User: How does an antibody grip a largely helical surface where acidic side chains sit right beside nonpolar ones? My target is a bacterial MmcQ/YjbR family DNA-binding protein, and my binder is an antibody Fv.

Target: MADEETVRRAALALPEVTEEAHWERPSFRVGGKIFAVLRPAERRAVLKLPHDHQEMLFAARPEAFAPARWGRLVWTFVTLPQVDDEQMAALVAEAWREVAPKRLVRQRPG

Starting design: VH: QVQLVQSGAEVKKPGSSVKVSCKASGGTFSNYVINWVRQAPGQGLEWMGGIFPSYDRPNYAQKFQGRVTITADKSTSTAYMELSSLRSEDTAVYYCARIYSKGLYWKFGMDVWGQGTTVTVSS VL: QSVLTQPPSASGTPGQRVTISCSGSSSNSKDIFFNWYQQLPGTAPKLLIYDNNKRASGVPDRFSGSKSGTSASLAISGLQSEDEADYYCAAFNLFIFSVVFGGGIKLTVL

This is the structural model for those sequences.
């Protein structure tokens, strides 16, 4: 099962990712844009996932995935113990692709 | 009543491409995840890929990655599947089918199917 | 699940109960919803069972589906001659949007 270190390791392995505080929570950015935030006390992460993919996850596995409101946007809460390390890494990479500059996305297929 | 109507049969030469259309009527196209499934003569069903209408980003089966392109046009309620570099083994009936999705209400099964489009690849 | 195995054929007599199996090998059954499809000669497949055990609209209650781990079963009670068809199981991977069909099973009603 995944934990905070699973998320951190997956995020920092991606091109040009930095870890910075965001209102006292660890956050991960590329090109100045946040794509992941850790909530360690809750054993959760918040990811920017594509709209239709997050809707499917909310419907299919509500114990692991829940809507997180951030301004006018809906992001995805991930309950870390409910996903495995490989699944978590895949979700982090997907979130990175949502905000990364297109030049970086082209250099990293899949 | 929801219907998916596909374009007509096609005969193609090896090395060419085919583009099949799938027009939805009788419902709300933005609530459909359109899938493409093919069936070669005497063979089983084979999923090729699918597309989320509001995301406009398809998912493909690994076997077809690089040869298949799935798109959707919301203004005409039509999905398309294009298969390139055709070979005789691509001779099959090609179906489109929907998975219903509306907000958090997903029905994880293909409950409406098009009539099928026969594609014959021969020299 | 990358492979679903079905026996190539089965048979029964009118009035009998027949169970058709579908075996997978995936390690994470929480991410899998099974479907069942009926296909009559020369027609498009028809959804019978979705979400493992829910009947599609218009499907008689003599059709029932079940899931056990990474495997699924379709039961047909009160077998009728019109049930002679090909039956496909499918696994919908809920974590990554993908579908795998079994090889199909020809049901003969004797």
């Amino acid at each position: 099962m995944a934990d905070e270190e699973t998320v951190r390791r997956a995020a920092l392995a991606l091109p040009e990712v930095t870890e910075e505080a965001h209102w006292e929570r660890p956050s991960f950015r590329v090109g100045g844009k946040i794509f992941a935030v850790l909530r360690p006390a809750e054993r959760r992460a918040v990811l920017k996932l594509p709209h239709d993919h997050q809707e499917m996850l909310f419907a299919a596995r509500p114990e692991a995935f829940a809507p997180a409101r951030w301004g006018r946007l809906v992001w995805t809460f991930v309950t870390l113990p409910q996903v495995d390390d490989e699944q978590m890494a895949a979700l982090v990479a997907e979130a990175w692709r949502e905000v990364a500059p297109k030049r970086l996305v082209r250099q990293r297929p899949g | 009543q929801v219907q998916l109507v596909q374009s007509g049969a096609e005969v193609k030469k090896p090395g060419s491409s085919v583009k099949v259309s799938c027009k939805a009527s009788g419902g709300t196209f933005s609530n459909y995840v359109i899938n493409w499934v093919r069936q070669a003569p005497g063979q089983g069903l084979e999923w090729m890929g699918g597309i989320f209408p509001s995301y406009d980003r398809p998912n493909y089966a690994q076997k077809f990655q690089g040869r298949v392109t799935i798109t959707a046009d919301k203004s005409t309620s039509t999905a398309y599947m294009e298969l390139s570099s055709l070979r005789s083994e691509d001779t099959a009936v090609y179906y489109c089918a929907r998975i219903y999705s509306k907000g958090l209400y997903w029905k994880f099964g293909m409950d409406v199917w098009g009539q099928g489009t026969t594609v014959t690849v021969s020299s | 699940q990358s492979v679903l195995t079905q026996p190539p054929s089965a048979s029964g007599t009118p009035g009998q109960r027949v169970t058709i199996s579908c075996s997978g090998s995936s390690s994470n059954s929480k991410d899998i919803f099974f479907n069942w499809y009926q296909q009559l000669p020369g027609t498009a497949p028809k959804l019978l069972i979705y979400d493992n055990n829910k009947r599609a609209s218009g499907v008689p209650d003599r059709f029932s589906g079940s899931k056990s781990g990474t495997s699924a079963s379709l039961a047909i009670s009160g077998l009728q001659s019109e049930d002679e068809a090909d039956y496909y199981c499918a696994a919908f991977n809920l974590f990554i949007f993908s579908v795998v069909f079994g090889g199909g099973i020809k049901l003969t009603v004797l």

Reply: It has to cover the nonpolar surface while leaving the charges either solvated or suitably paired. All structures and binding effects here are inferred by computation, not measured. Numbering is sequential along each chain, and binder residues are marked VH or VL.

User: Classify the effect of isoleucine in place of VL Phe95: is binding increased, decreased or unchanged?

Reply: Predicted binding is increased, so this variant becomes the current lead. In CDR-L3, both residues lie against target Phe65, Gln87 and Leu91 and make a backbone hydrogen bond to target His53. The smaller, branched side chain may fit better, though the contacts alone do not explain the gain. Two are even lost: the backbone hydrogen bond between VH Ser54 and target Asp52, and the contact of VL Phe97 with target Met56.

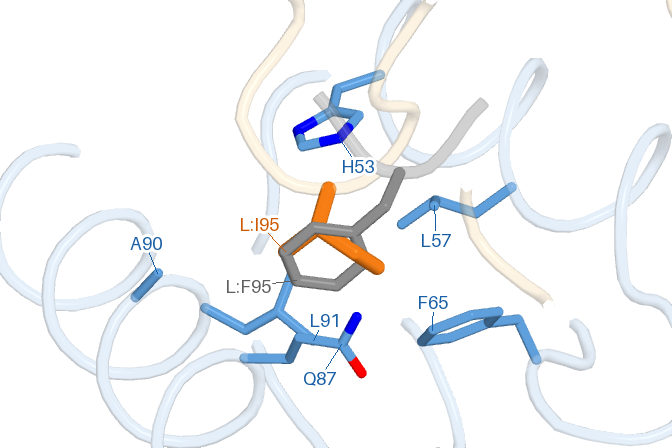
Isoleucine (orange) in place of VL Phe95 (gray), with target residues including His53, Phe65, Gln87 and Leu91 in blue. Only one of the repeated predictions is pictured each time, with dashes for its possible hydrogen bonds; a bond that most other predictions lack is treated as absent in the text.

User: Would threonine in place of VH Leu104 compromise the hold on the target?

Reply: Unlikely; the predicted hold stays about the same, and the current lead stands. This CDR-H3 leucine rests on target Phe58 and Ala59, whereas threonine only grazes Ala59. VH Tyr55 also loses a hydrogen bond to target Glu98. Those contacts seem to contribute little.

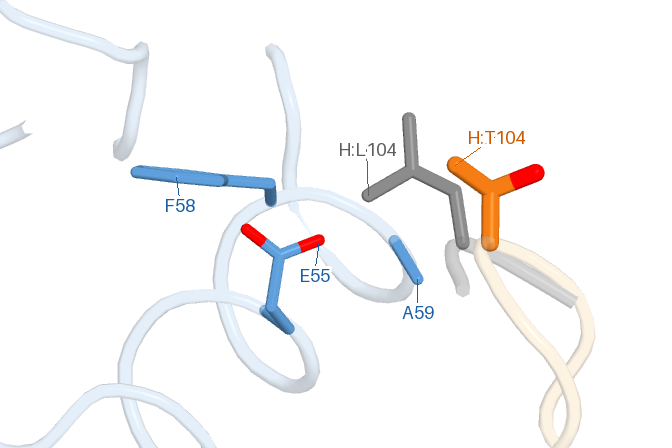
Threonine in place of VH Leu104, with target Glu55, Phe58 and Ala59.

User: Summarise the consequence of lysine in place of VH Phe52.

Reply: Essentially unaltered binding is predicted, so the substitution is not kept. The CDR-H2 phenylalanine leans on target Asp52, while lysine finds no lasting partner. Nearby, VH Tyr55 trades target Pro50 and Glu98 for His51 and Glu55, and VH Arg57 no longer sits near the like charge of target Arg97. Losses and gains may cancel.

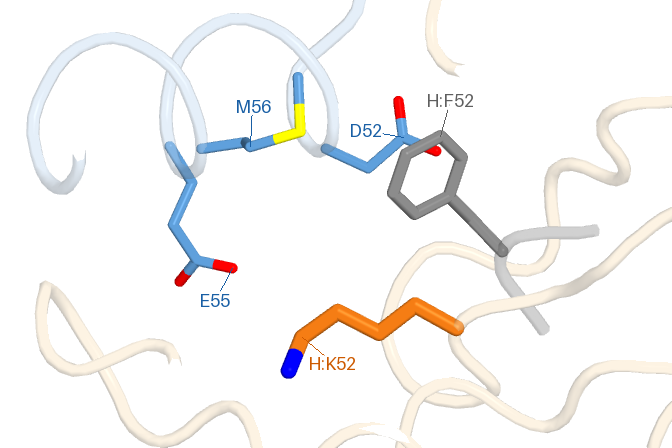
Lysine in place of VH Phe52, with target Asp52, Glu55 and Met56.

User: True or false: asparagine in place of VH Phe52 would outperform the current lead.

Reply: False, the two are predicted to tie, and phenylalanine stays. Asparagine keeps the contact with target Asp52, which suggests that a ring is optional here. Among other shifts, VH Arg57 gains a salt bridge to that aspartate while VH Tyr55 loses its hydrogen bond to target Glu98.

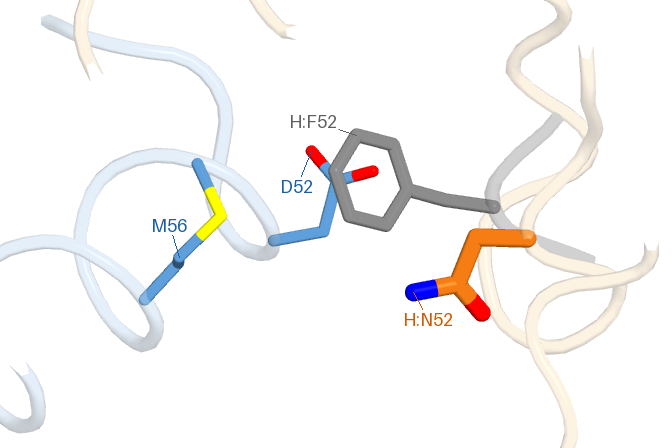
Asparagine in place of VH Phe52, with target Asp52 and Met56.

User: Any binding benefit from leucine in place of VL Ile95?

Reply: None. It is a predicted liability, so isoleucine stays. Leucine preserves the backbone hydrogen bond to target His53 and the packing against Gln87 and Leu91, but loses target Phe65. Since the two side chains are isomers, shape probably matters. Reaching Phe65 cannot be the whole story, because the original phenylalanine also does so.

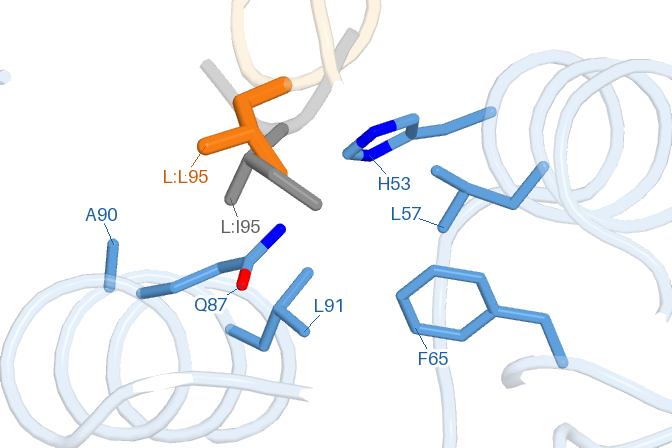
Leucine in place of VL Ile95, with target His53, Phe65, Gln87 and Leu91.

User: How would you classify the effect of tyrosine in place of VL Lys30?

Reply: Computed binding is decreased, and lysine is retained. This CDR-L1 lysine lies along target Arg61 despite their shared positive charge, while tyrosine only brushes target Arg61 and Gln87. The flexible chain may supply packing that a rigid ring cannot, so removing a like-charge pair need not help.

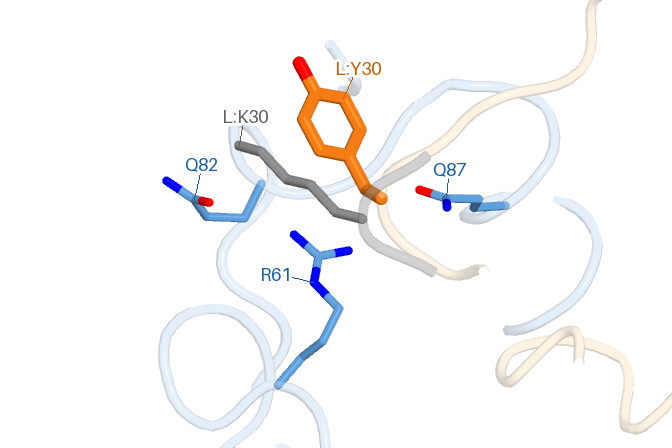
Tyrosine in place of VL Lys30, with target Arg61, Gln82 and Gln87.

User: Is glutamate in place of VH Phe52 likely to compromise the hold?

Reply: Yes, predicted binding is far worse, and the current lead stands. Phenylalanine contacts target Asp52, but the variant cannot be placed reliably, so its contacts are unknown. Repulsion from target Asp52 and nearby Glu55 is a plausible cause, since neutral and positive replacements are tolerated here.

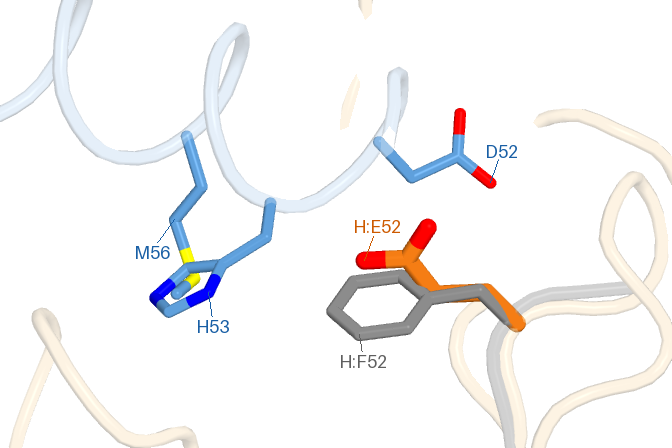
Glutamate in place of VH Phe52, overlaid on the earlier design's pose, with target Asp52, His53 and Met56.

User: Sum up what histidine in place of VH Gly103 does to binding.

Reply: Modelled binding is about the same, so glycine remains. Either residue at this CDR-H3 position only skims target Glu55. There appears to be room for a side chain, but histidine gains nothing from it.

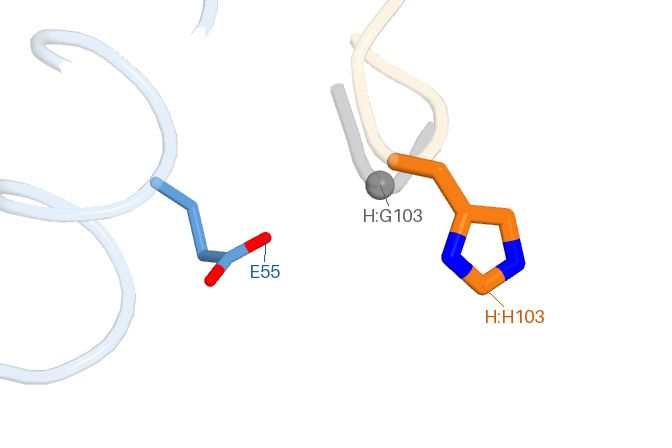
Histidine in place of VH Gly103, with target Glu55.

User: True or false: leucine in place of VH Tyr55 would beat the current lead.

Reply: False, a tie is expected, and tyrosine stays. This CDR-H2 tyrosine touches target Pro50 and Glu98, with a hydrogen bond to Glu98 and a backbone hydrogen bond to target Asp52. Leucine holds none of these. However, VH Ser54 regains its backbone hydrogen bond to target Asp52, and VL Phe97 meets target Met56 again, which may compensate.

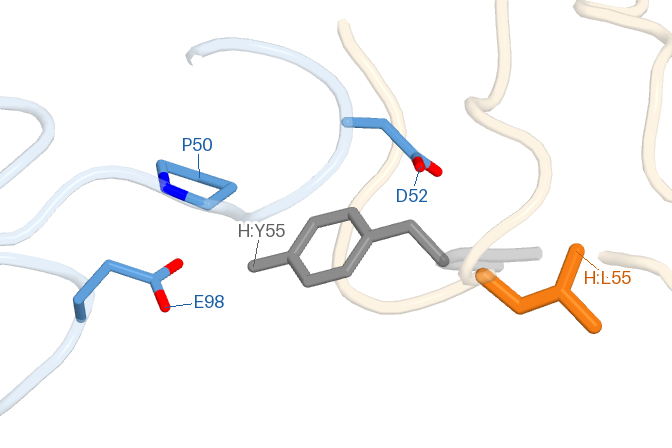
Leucine in place of VH Tyr55, with target Pro50, Asp52 and Glu98.

User: Any benefit from isoleucine in place of VL Phe97?

Reply: Yes, a large predicted benefit, and it joins VL Ile95 in the current lead. Going into this trial, the CDR-L3 phenylalanine has no stable contact with the target, whereas isoleucine settles against target His53. A compact nonpolar side chain seems to fit where the ring does not, even though VH Tyr55 loses its hydrogen bond to target Glu98.

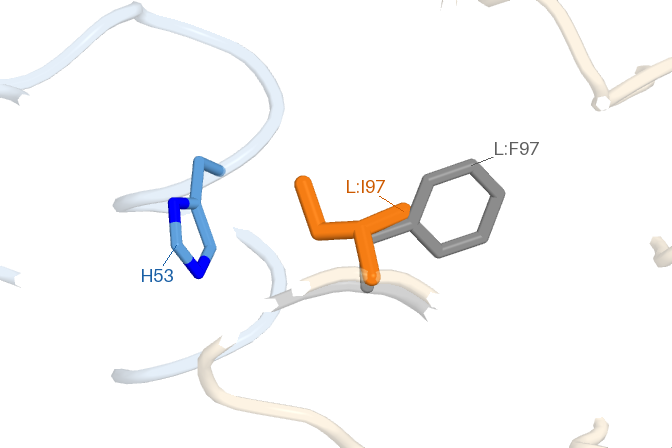
Isoleucine in place of VL Phe97, with target His53.

User: Is binding increased, decreased or unchanged with valine in place of VH Phe108?

Reply: Decreased, by prediction, so phenylalanine is kept. Its ring reaches from CDR-H3 to target Met56 and Ala60, and valine appears too short to do so. VH Leu104 also comes away from target Phe58 and Ala59, hinting that the ring helps position the loop.

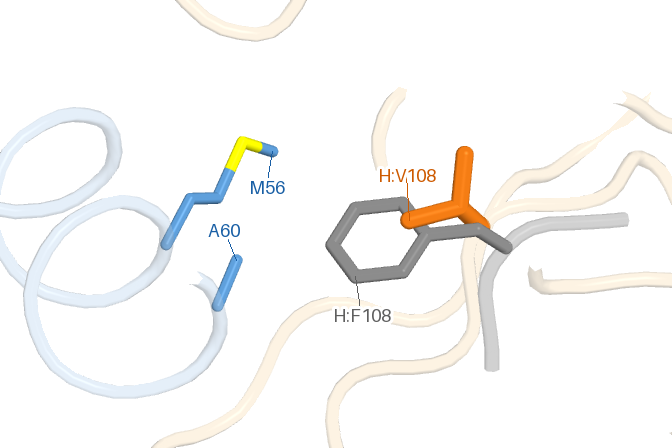
Valine in place of VH Phe108, with target Met56 and Ala60.

User: With VL Ile97 now present, would asparagine in place of VH Phe52 compromise the hold?

Reply: Unlikely; the modelled hold is again about the same, and the current lead is unchanged. Phenylalanine now touches target Asp52 and Met56, while asparagine keeps only Asp52. Polar contacts reshuffle, perhaps evening out: VH Tyr55 gains a hydrogen bond to target Glu55, VH Ser54 loses one to target Asp52, and VH Arg57 loses a salt bridge to target Glu98.

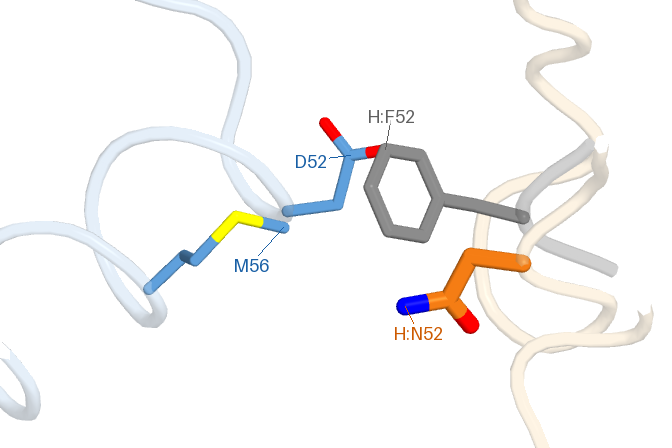
Asparagine in place of VH Phe52, shown with target Asp52 and Met56.

User: Summarise the consequence of arginine in place of VH Ser54.

Reply: Enhanced binding is predicted, and the substitution enters the current lead. In CDR-H2, serine's hydrogen bond to target Asp52 gives way to a salt bridge with target Glu55. VH Phe52 and VH Tyr55 also close onto that glutamate, the tyrosine adding a hydrogen bond. A long, positive side chain plausibly suits this acidic patch, even though VH Arg57 loses its salt bridge to target Glu98 and VL Phe92 leaves target Met56.

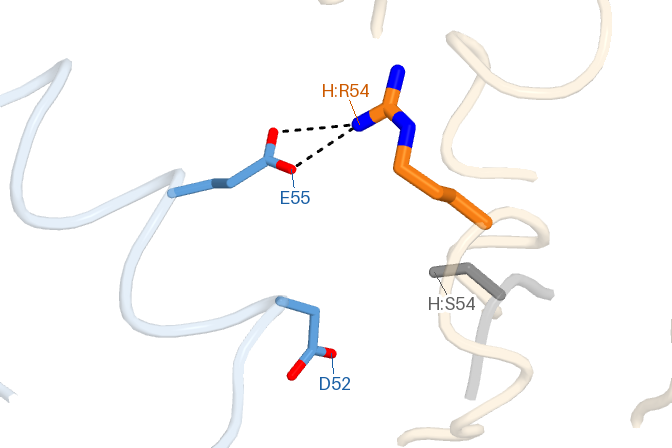
Arginine in place of VH Ser54, with target Asp52 and Glu55.

User: True or false: alanine in place of VH Tyr55 would outperform the current lead.

Reply: False, it is predicted to underperform, so tyrosine stays. Tyrosine now lies against target His51, Asp52 and Glu55 and hydrogen bonds to Glu55, while alanine scarcely reaches Asp52. VH Arg54 also switches its salt bridge from target Glu55 to Asp52. Since leucine is tolerated in an earlier trial, either alanine is too small or the tyrosine matters more in its new surroundings.

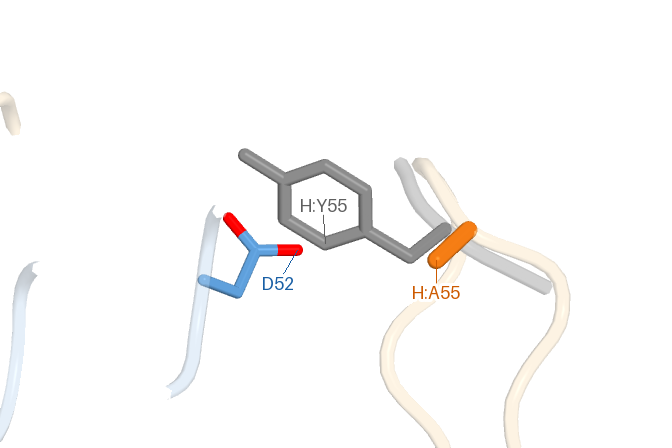
Alanine in place of VH Tyr55, with the previous binder overlaid on the new pose and target Asp52 shown.

User: Which design ranks best overall?

Reply: The one combining VL Ile95, VL Ile97 and VH Arg54. It is predicted to bind far better than the start, and its interface is modelled with confidence.

Final design: VH: QVQLVQSGAEVKKPGSSVKVSCKASGGTFSNYVINWVRQAPGQGLEWMGGIFPRYDRPNYAQKFQGRVTITADKSTSTAYMELSSLRSEDTAVYYCARIYSKGLYWKFGMDVWGQGTTVTVSS VL: QSVLTQPPSASGTPGQRVTISCSGSSSNSKDIFFNWYQQLPGTAPKLLIYDNNKRASGVPDRFSGSKSGTSASLAISGLQSEDEADYYCAAFNLIIISVVFGGGIKLTVL

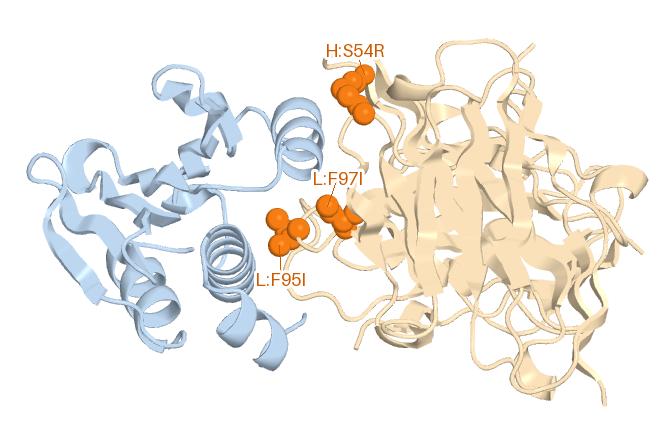
The whole final complex, with the target pale blue, the binder pale orange and the side chains that differ from the start as orange spheres.

User: What does this target want from a binder?

Reply: The predictions favor compact, branched nonpolar side chains in CDR-L3: isoleucine at VL 95 against target Gln87 and Leu91, and at VL 97 against target His53 and Met56. They favor a large ring at VH 108 over target Met56 and Ala60. At the acidic patch, they favor arginine at VH 54 with tyrosine at VH 55, both engaging target Glu55. VH Trp106 and VL Leu94 also cover target Met56, and VL Asp31 pairs with target Arg61, though no trial tests these three.

VH 52, 103 and 104 tolerate some variation. The predictions argue against glutamate at VH 52, leucine at VL 95, phenylalanine at VL 95 or 97, tyrosine at VL 30, and shrinking VH 108 to valine or VH 55 to alanine.